Interviewer: The target is a histidine kinase from Eubacteriales, possibly a single domain of it: MSALENGAARLCPERFDFVAFLETVAGRLLIDTPEADFVLEYQLPEHPVYVNTDKGRMEQVLDNLIVNAKHNTSPGGILKLSLLEKEGLLDFSIFNQGTPIPEESLPKIWSKFYRDRNSKYSGSGLGLAIVAQVLGMQHLAYGAENHPGGVTFYFSIPTVK

The starting nanobody, numbered sequentially along its chain, is: QVQLVESGGGLVQPGGSLRLSCAASGSIFRNSWMGWYRQAPGKQRELVAHITSSGITIYADSVKGRFTISRDNAKNTVYLQMNSLKPEDTAVYYCNEYKSRPDGVLVLTFSNANSWGQGTQVTVSS

Here is the predicted structure of the unmutated complex.
Amino acid sequence: MSALENGAARLCPERFDFVAFLETVAGRLLIDTPEADFVLEYQLPEHPVYVNTDKGRMEQVLDNLIVNAKHNTSPGGILKLSLLEKEGLLDFSIFNQGTPIPEESLPKIWSKFYRDRNSKYSGSGLGLAIVAQVLGMQHLAYGAENHPGGVTFYFSIPTVK
Amino acid sequence: QVQLVESGGGLVQPGGSLRLSCAASGSIFRNSWMGWYRQAPGKQRELVAHITSSGITIYADSVKGRFTISRDNAKNTVYLQMNSLKPEDTAVYYCNEYKSRPDGVLVLTFSNANSWGQGTQVTVSS
């Protein structure tokens, strides 16, 4: 039984530079897939941005979102990671060019009960549920949004000094 | 266009060291990502190490602890210090630079883009 299911889970918040953190996580995944057939784009602040969250759990979130985006990016398509500072928040988004999520499925993709047998998002079937669980237990806003030719997943983290 | 010229390769015995250099003809911005790649005969090109815009260095497991990537922005040059070389490190080594577009977006392309040079051969044999 996982620590999260027992209610015995502990959040271990710490202050860290989220910009450097994202670059570390994304860089590790670049080394793991050197022949990926996509164009990777980054839009990041040119300065550190500090947050106070559970770094290990946020790594789990990023791993799941990045793997999901890699799996669902069309060949030769764009995968874009963005951090935007706004009004005491750091907005993370990851966009991939690919088949949009069916509109009726958008509210359901976060549930571990979601089993879209025809879904093109057939990678780790529990990855988005883990993302929702971790972000929810930390009371962080998150979601997904369709665009012409792609999908964006996003969350926001309050910044600290 | 930025041209990248790799140098410093050669023949070396197992356990030896080499220092590779990658000179850019244009400027390297502080927020550029730089990577070293290698391709052995009959294999796909693989990322060996890179240095992020914030200065974070990341290495493939096979070279961790033996190779060090660094950069000198004043010389527009990136280095790969290779120590404790093994026969399995034999490959052509390439560098690549990922620059910001005018809108501040860093673009990383792993296809056969025009940014790949001739590379520099590293051969580790007795």

Designer: Every structure and binding outcome here is a prediction, and nothing has been measured.

Interviewer: What happens with the binder mutations S53E and I58Y?

Designer: Computed binding goes down. In the starting design, our template, CDR2 residue I58 rests against target T24, G27 and I31, while S53 only grazes target E23. The variant has no reliable pose. Tyrosine may be too bulky for that helical surface, and glutamate may repel E23, but the two effects cannot be separated.

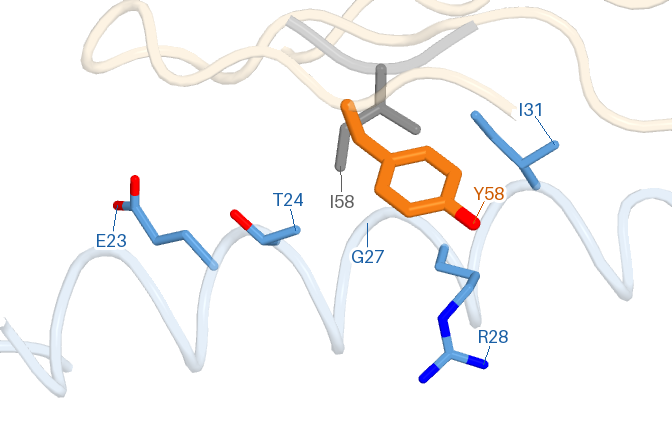
Binder mutation I58Y, with the old side chain gray, the new one orange, and target residues including T24, G27 and I31 blue. These views use one predicted model apiece and draw its polar contacts as dashes; the text goes by what most predictions agree on, which may be fewer bonds.

Interviewer: How about S53L with R101S?

Designer: This pair sends computed binding down. The template's R101, in CDR3, forms a salt bridge with target E41, which serine cannot do. Since binder S53 hardly meets the target, the missing charge is the likelier cause, though the variant cannot be placed confidently enough to check.

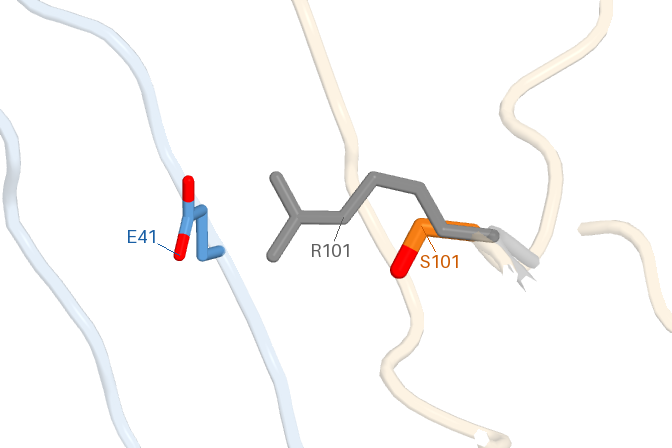
Binder mutation R101S beside target E41.

Interviewer: What do I56L and V105N do?

Designer: They bring computed binding down. In the template, I56 contacts target A20, and V105 lies against target E41 and Q43. Both mutations remove a side chain that branches next to the backbone, and asparagine adds polarity. Shape could matter here, but there is no dependable pose to show it.

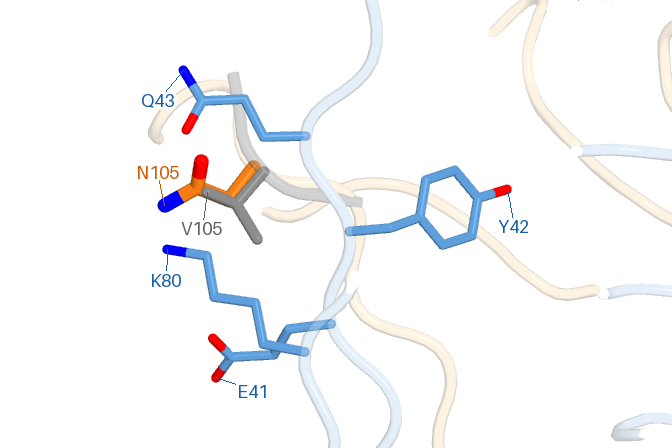
Binder mutation V105N near target E41, Y42, Q43 and K80.

Interviewer: And V105T together with L108P?

Designer: Computed binding drops, and the binder's placement becomes uncertain. The template's L108 makes a backbone-to-backbone hydrogen bond with L40 on a target strand. Proline lacks an amide hydrogen and restricts the backbone, so it plausibly disrupts that pairing. Threonine at binder position 105 is a milder change, keeping roughly valine's shape.

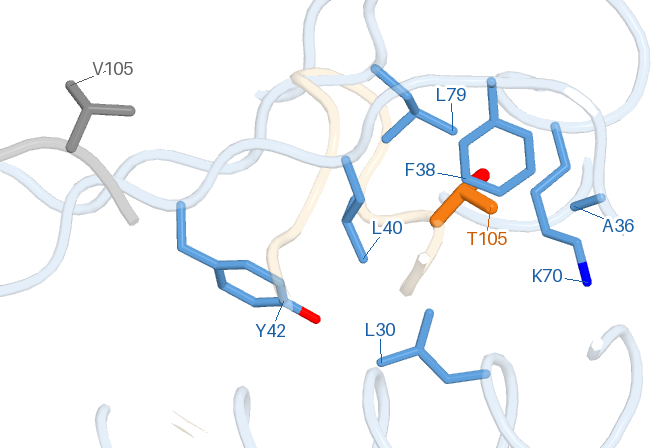
Binder mutation V105T, overlaid on the template's pose, with target residues including L30, F38, L40 and Y42.

Interviewer: What if V105T comes with S54I?

Designer: Down goes computed binding. Binder S54 hydrogen-bonds to target E23, and isoleucine would leave that carboxylate facing a hydrocarbon. This is an inference from the template, since the variant lacks a trustworthy pose and V105T could share the blame.

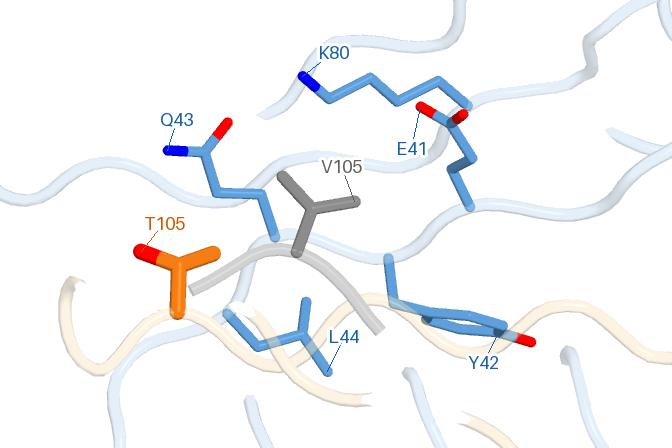
Binder mutation V105T, overlaid on the template's pose, near target E41, Y42 and Q43.

Interviewer: How does I58V with G104L fare?

Designer: Computed binding falls. Valine trims the binder side chain that covers target T24, G27 and I31. Binder G104 only brushes target Y42, but glycine allows backbone turns that leucine disfavors, so CDR3 might change shape. No clear pose emerges to settle which matters.

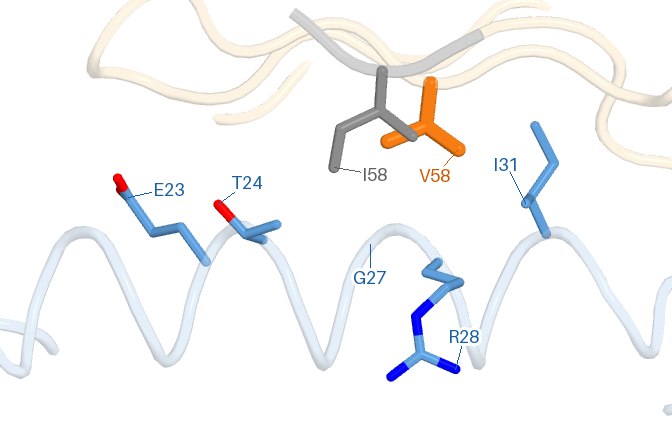
Binder mutation I58V near target T24, G27, R28 and I31.

Interviewer: What about S53I and I58K?

Designer: They take computed binding down, with no convincing placement for the variant. Lysine puts a charge where binder I58 meets target I31, and close to target R28, which could repel it. Isoleucine also adds bulk at binder position 53, where serine has only a glancing contact with target E23.

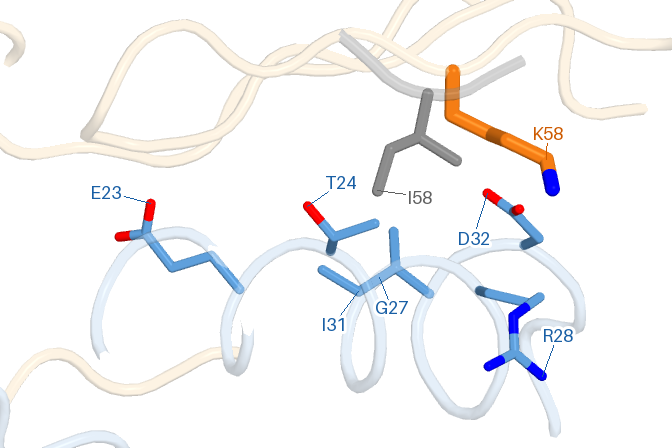
Binder mutation I58K near target G27, R28, I31 and D32.

Interviewer: And T52V with V107L?

Designer: Computed binding goes down, so the starting design remains the template. Its T52 both touches and hydrogen-bonds to target E23, and valine keeps the shape but loses the hydroxyl. Leucine also alters the side chain that binder V107 sets against target E41. The lost hydroxyl is a reasonable suspect, although the variant's pose is unresolved.

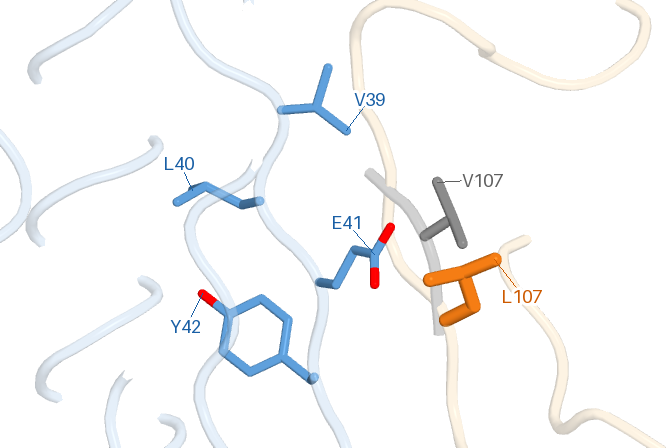
Binder mutation V107L beside target V39, L40, E41 and Y42.

Interviewer: What comes of I56V plus V105T?

Designer: Computed binding goes up sharply. Where binder I56 contacts target A20, V56 meets A20, E23 and T24, suggesting that the shorter side chain lets CDR2 settle against the helix. Binder T105 keeps the contact with target E41 but gives up Q43. V105T also appears in losing variants, which points toward I56V, but their other mutations may have masked a benefit. Both carry forward into the new template.

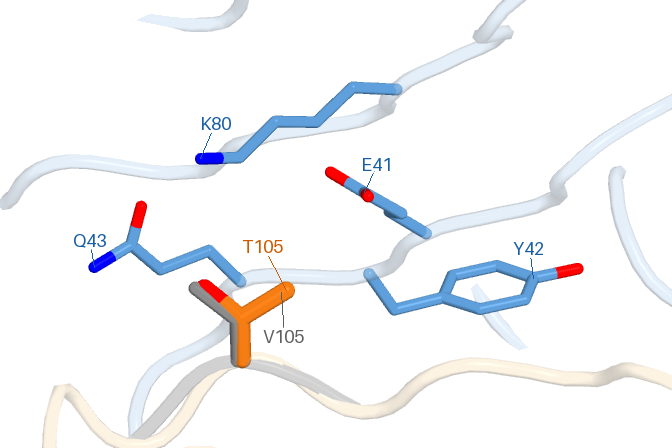
Binder mutation V105T near target E41, Y42, Q43 and K80.

Interviewer: On that template, what do I58V and S100R do?

Designer: Computed binding rises, and both join the template. Binder V58 retains target T24, G27 and I31 and adds R28. Binder S100 has no consistent partner, whereas R100 forms a salt bridge with target E46. Framework L47 also gains contact with target L30. Since I58V loses when paired with G104L on the starting design, its value may depend on its company, or the new charge may supply the gain.

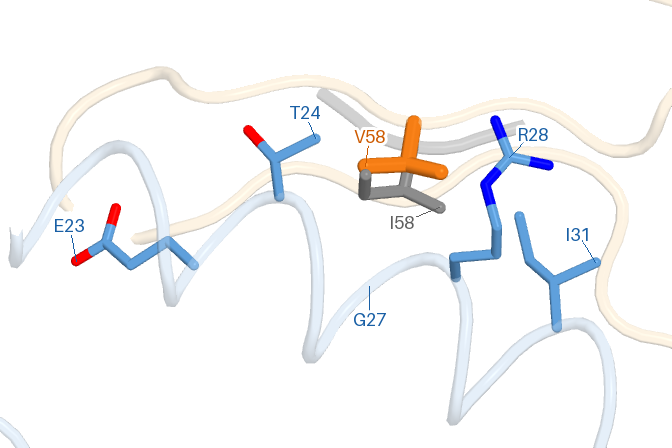
Binder mutation I58V with target E23, T24, G27, R28 and I31.

Interviewer: How about G104T and T105R?

Designer: Computed binding goes down steeply. In the template, G104 skims target Y42 and T105 leans on target E41. Arginine might seem a natural partner for that glutamate, but the variant has no credible pose. Losing glycine's flexibility while enlarging its neighbor may distort CDR3 just before it pairs with the target strand.

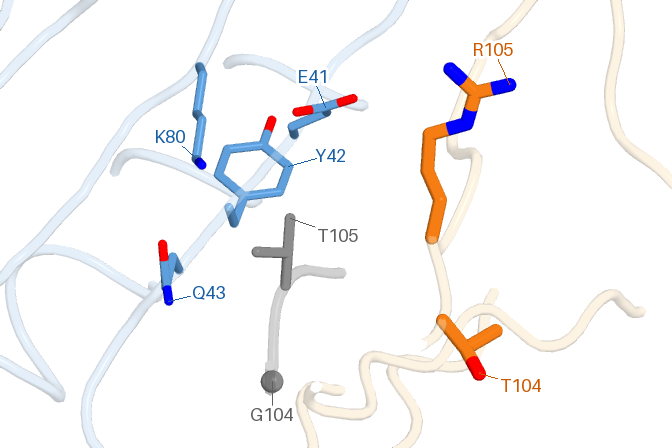
Binder mutations G104T and T105R, overlaid on the template's pose, near target E41, Y42, Q43 and K80.

Interviewer: What happens with V58I and L106F?

Designer: There is a large fall in computed binding. Restoring isoleucine at binder position 58 loses the contact with target R28. Binder F106 keeps leucine's backbone hydrogen bond to target Y42 and adds packing against it, yet binder T105 loses target E41. The ring may shift CDR3, or isoleucine may fit the helix less well. Either way, an added contact need not improve the whole interface.

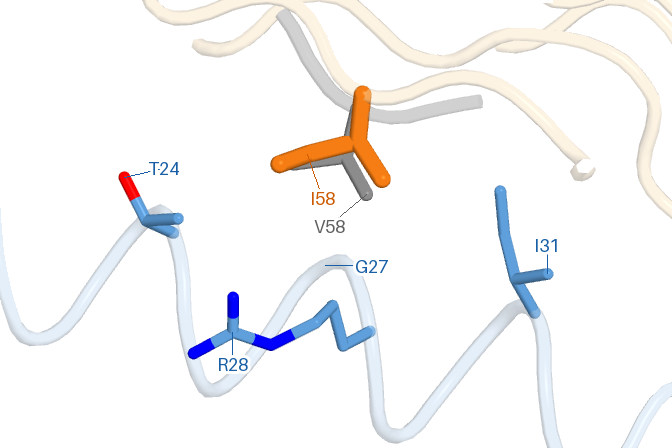
Binder mutation V58I near target T24, G27, R28 and I31.

Interviewer: And N31R with S54R?

Designer: Computed binding goes up, making this variant the template. In CDR1, N31 has no stable contact, while R31 forms a salt bridge with target E46. Binder R54 replaces serine's hydrogen bond to target E23 with salt bridges to D17 and E23, and lies against target V19 and E46. Long, positive side chains appear to suit this acidic patch, though neither mutation can be credited alone.

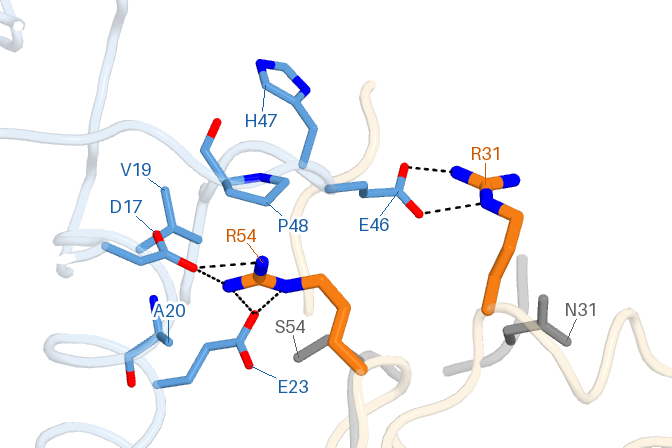
Binder mutations N31R and S54R near target D17, V19, E23 and E46.

Interviewer: What do R54A and Y59T give?

Designer: A drop in computed binding. Binder A54 loses arginine's salt bridges and scarcely reaches target E23. Binder Y59 has a backbone hydrogen bond with target R28, whereas T59 merely grazes target I31. Framework K64 no longer sits near the like charge of R28, but any relief seems too small to offset the lost bonds.

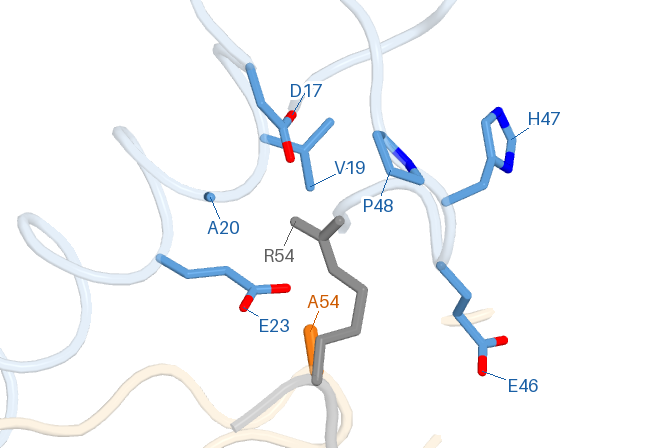
Binder mutation R54A near target D17, V19, E23 and E46.

Interviewer: How does T52G with Y98F turn out?

Designer: Computed binding moves down. Glycine at binder position 52 gives up the hydrogen bond to target E23 and most of the contact. Binder W33 also loses target A26, and binder H50 loses target G27 and L30. Binder F98 still meets L30 as tyrosine does, so the likelier explanation is that T52 helps seat its neighbors on the helix.

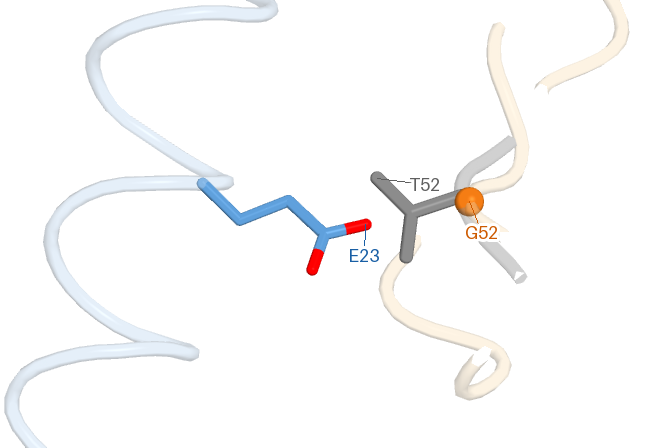
Binder mutation T52G beside target E23.

Interviewer: What about T52R and F110K?

Designer: Computed binding goes far down, and the pose changes. Binder R52 trades threonine's hydrogen bond to target E23 for salt bridges with D17 and E23, contacts target V19 and E46, and hydrogen-bonds to the E46 backbone. That is the patch R54 already occupies in the template, so the arginines may compete. Meanwhile, binder F110 rests against target E35, but K110 finds no lasting partner despite its opposite charge. Either change could move the binder.

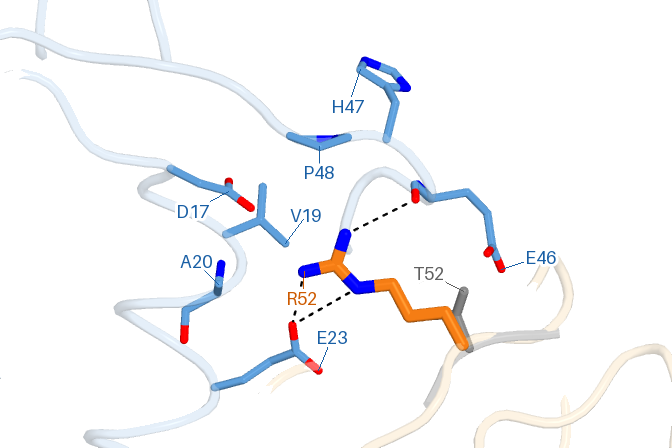
Binder mutation T52R, with the template overlaid on the new pose, near target D17, V19, E23 and E46.

Interviewer: And Y98V with V107A?

Designer: Computed binding is about level, and the template stays. Binder Y98 sits against target L30, which V98 only just reaches. Likewise, binder V107 contacts target E41, while A107 only brushes L40 and E41. The salt bridge from framework D61 to target R28 disappears too. The contacts do not explain why these losses cost so little.

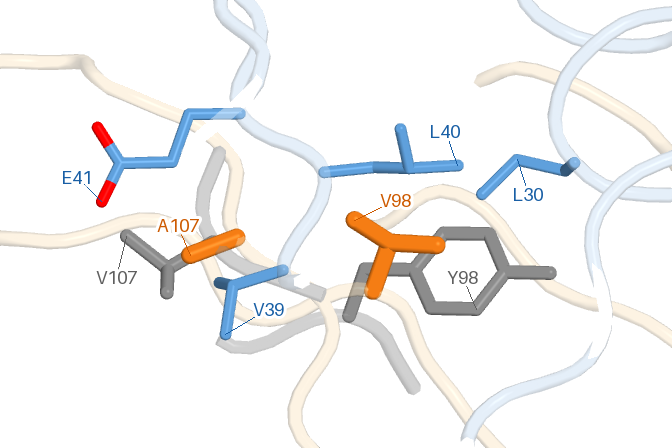
Binder mutations Y98V and V107A near target L30, V39, L40 and E41.

Interviewer: Which design comes out best overall?

Designer: The template carrying N31R, S54R, I56V, I58V, S100R and V105T. Its computed binding is far above the starting design's, and its interface is confidently predicted. Its sequence is: QVQLVESGGGLVQPGGSLRLSCAASGSIFRRSWMGWYRQAPGKQRELVAHITSRGVTVYADSVKGRFTISRDNAKNTVYLQMNSLKPEDTAVYYCNEYKRRPDGTLVLTFSNANSWGQGTQVTVSS

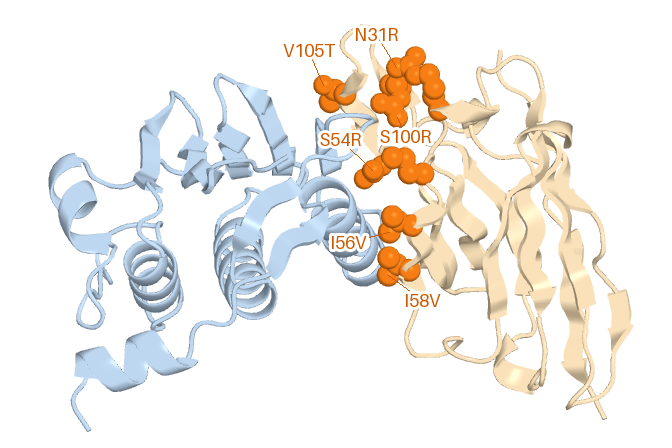
The whole final complex, with the target pale blue, the binder pale orange, and side chains that differ from the start as orange spheres.

Interviewer: So what does this target want from a binder?

Designer: The predictions favor compact side chains against the target helix from A20 to I31: valines at binder positions 56 and 58, and T52 with its hydroxyl on target E23. Binder W33, L47 and H50 supply the surrounding packing, and Y59 has a backbone hydrogen bond with target R28.

They also favor positive charge facing target D17, E23 and E46, provided by binder R31 and R54. Binder R100 bridges to E46 when introduced, but that bridge is absent from the final interface.

Along the target strand, the favored designs pair the backbones of binder L106 and L108 with target Y42 and L40. Binder R101 and a small T105 meet target E41, and binder F110 covers target E35 in a nearby loop. Binder positions 98 and 107 appear to tolerate smaller side chains.

The changes to avoid are proline at binder position 108, bulky or charged residues at 58, larger residues at 104 and 105, and loss of the polar contacts at 52, 54 and 101. A second arginine aimed at R54's site also fares poorly. Because every variant carries two mutations, these are patterns across predictions, with no single mutation's effect isolated.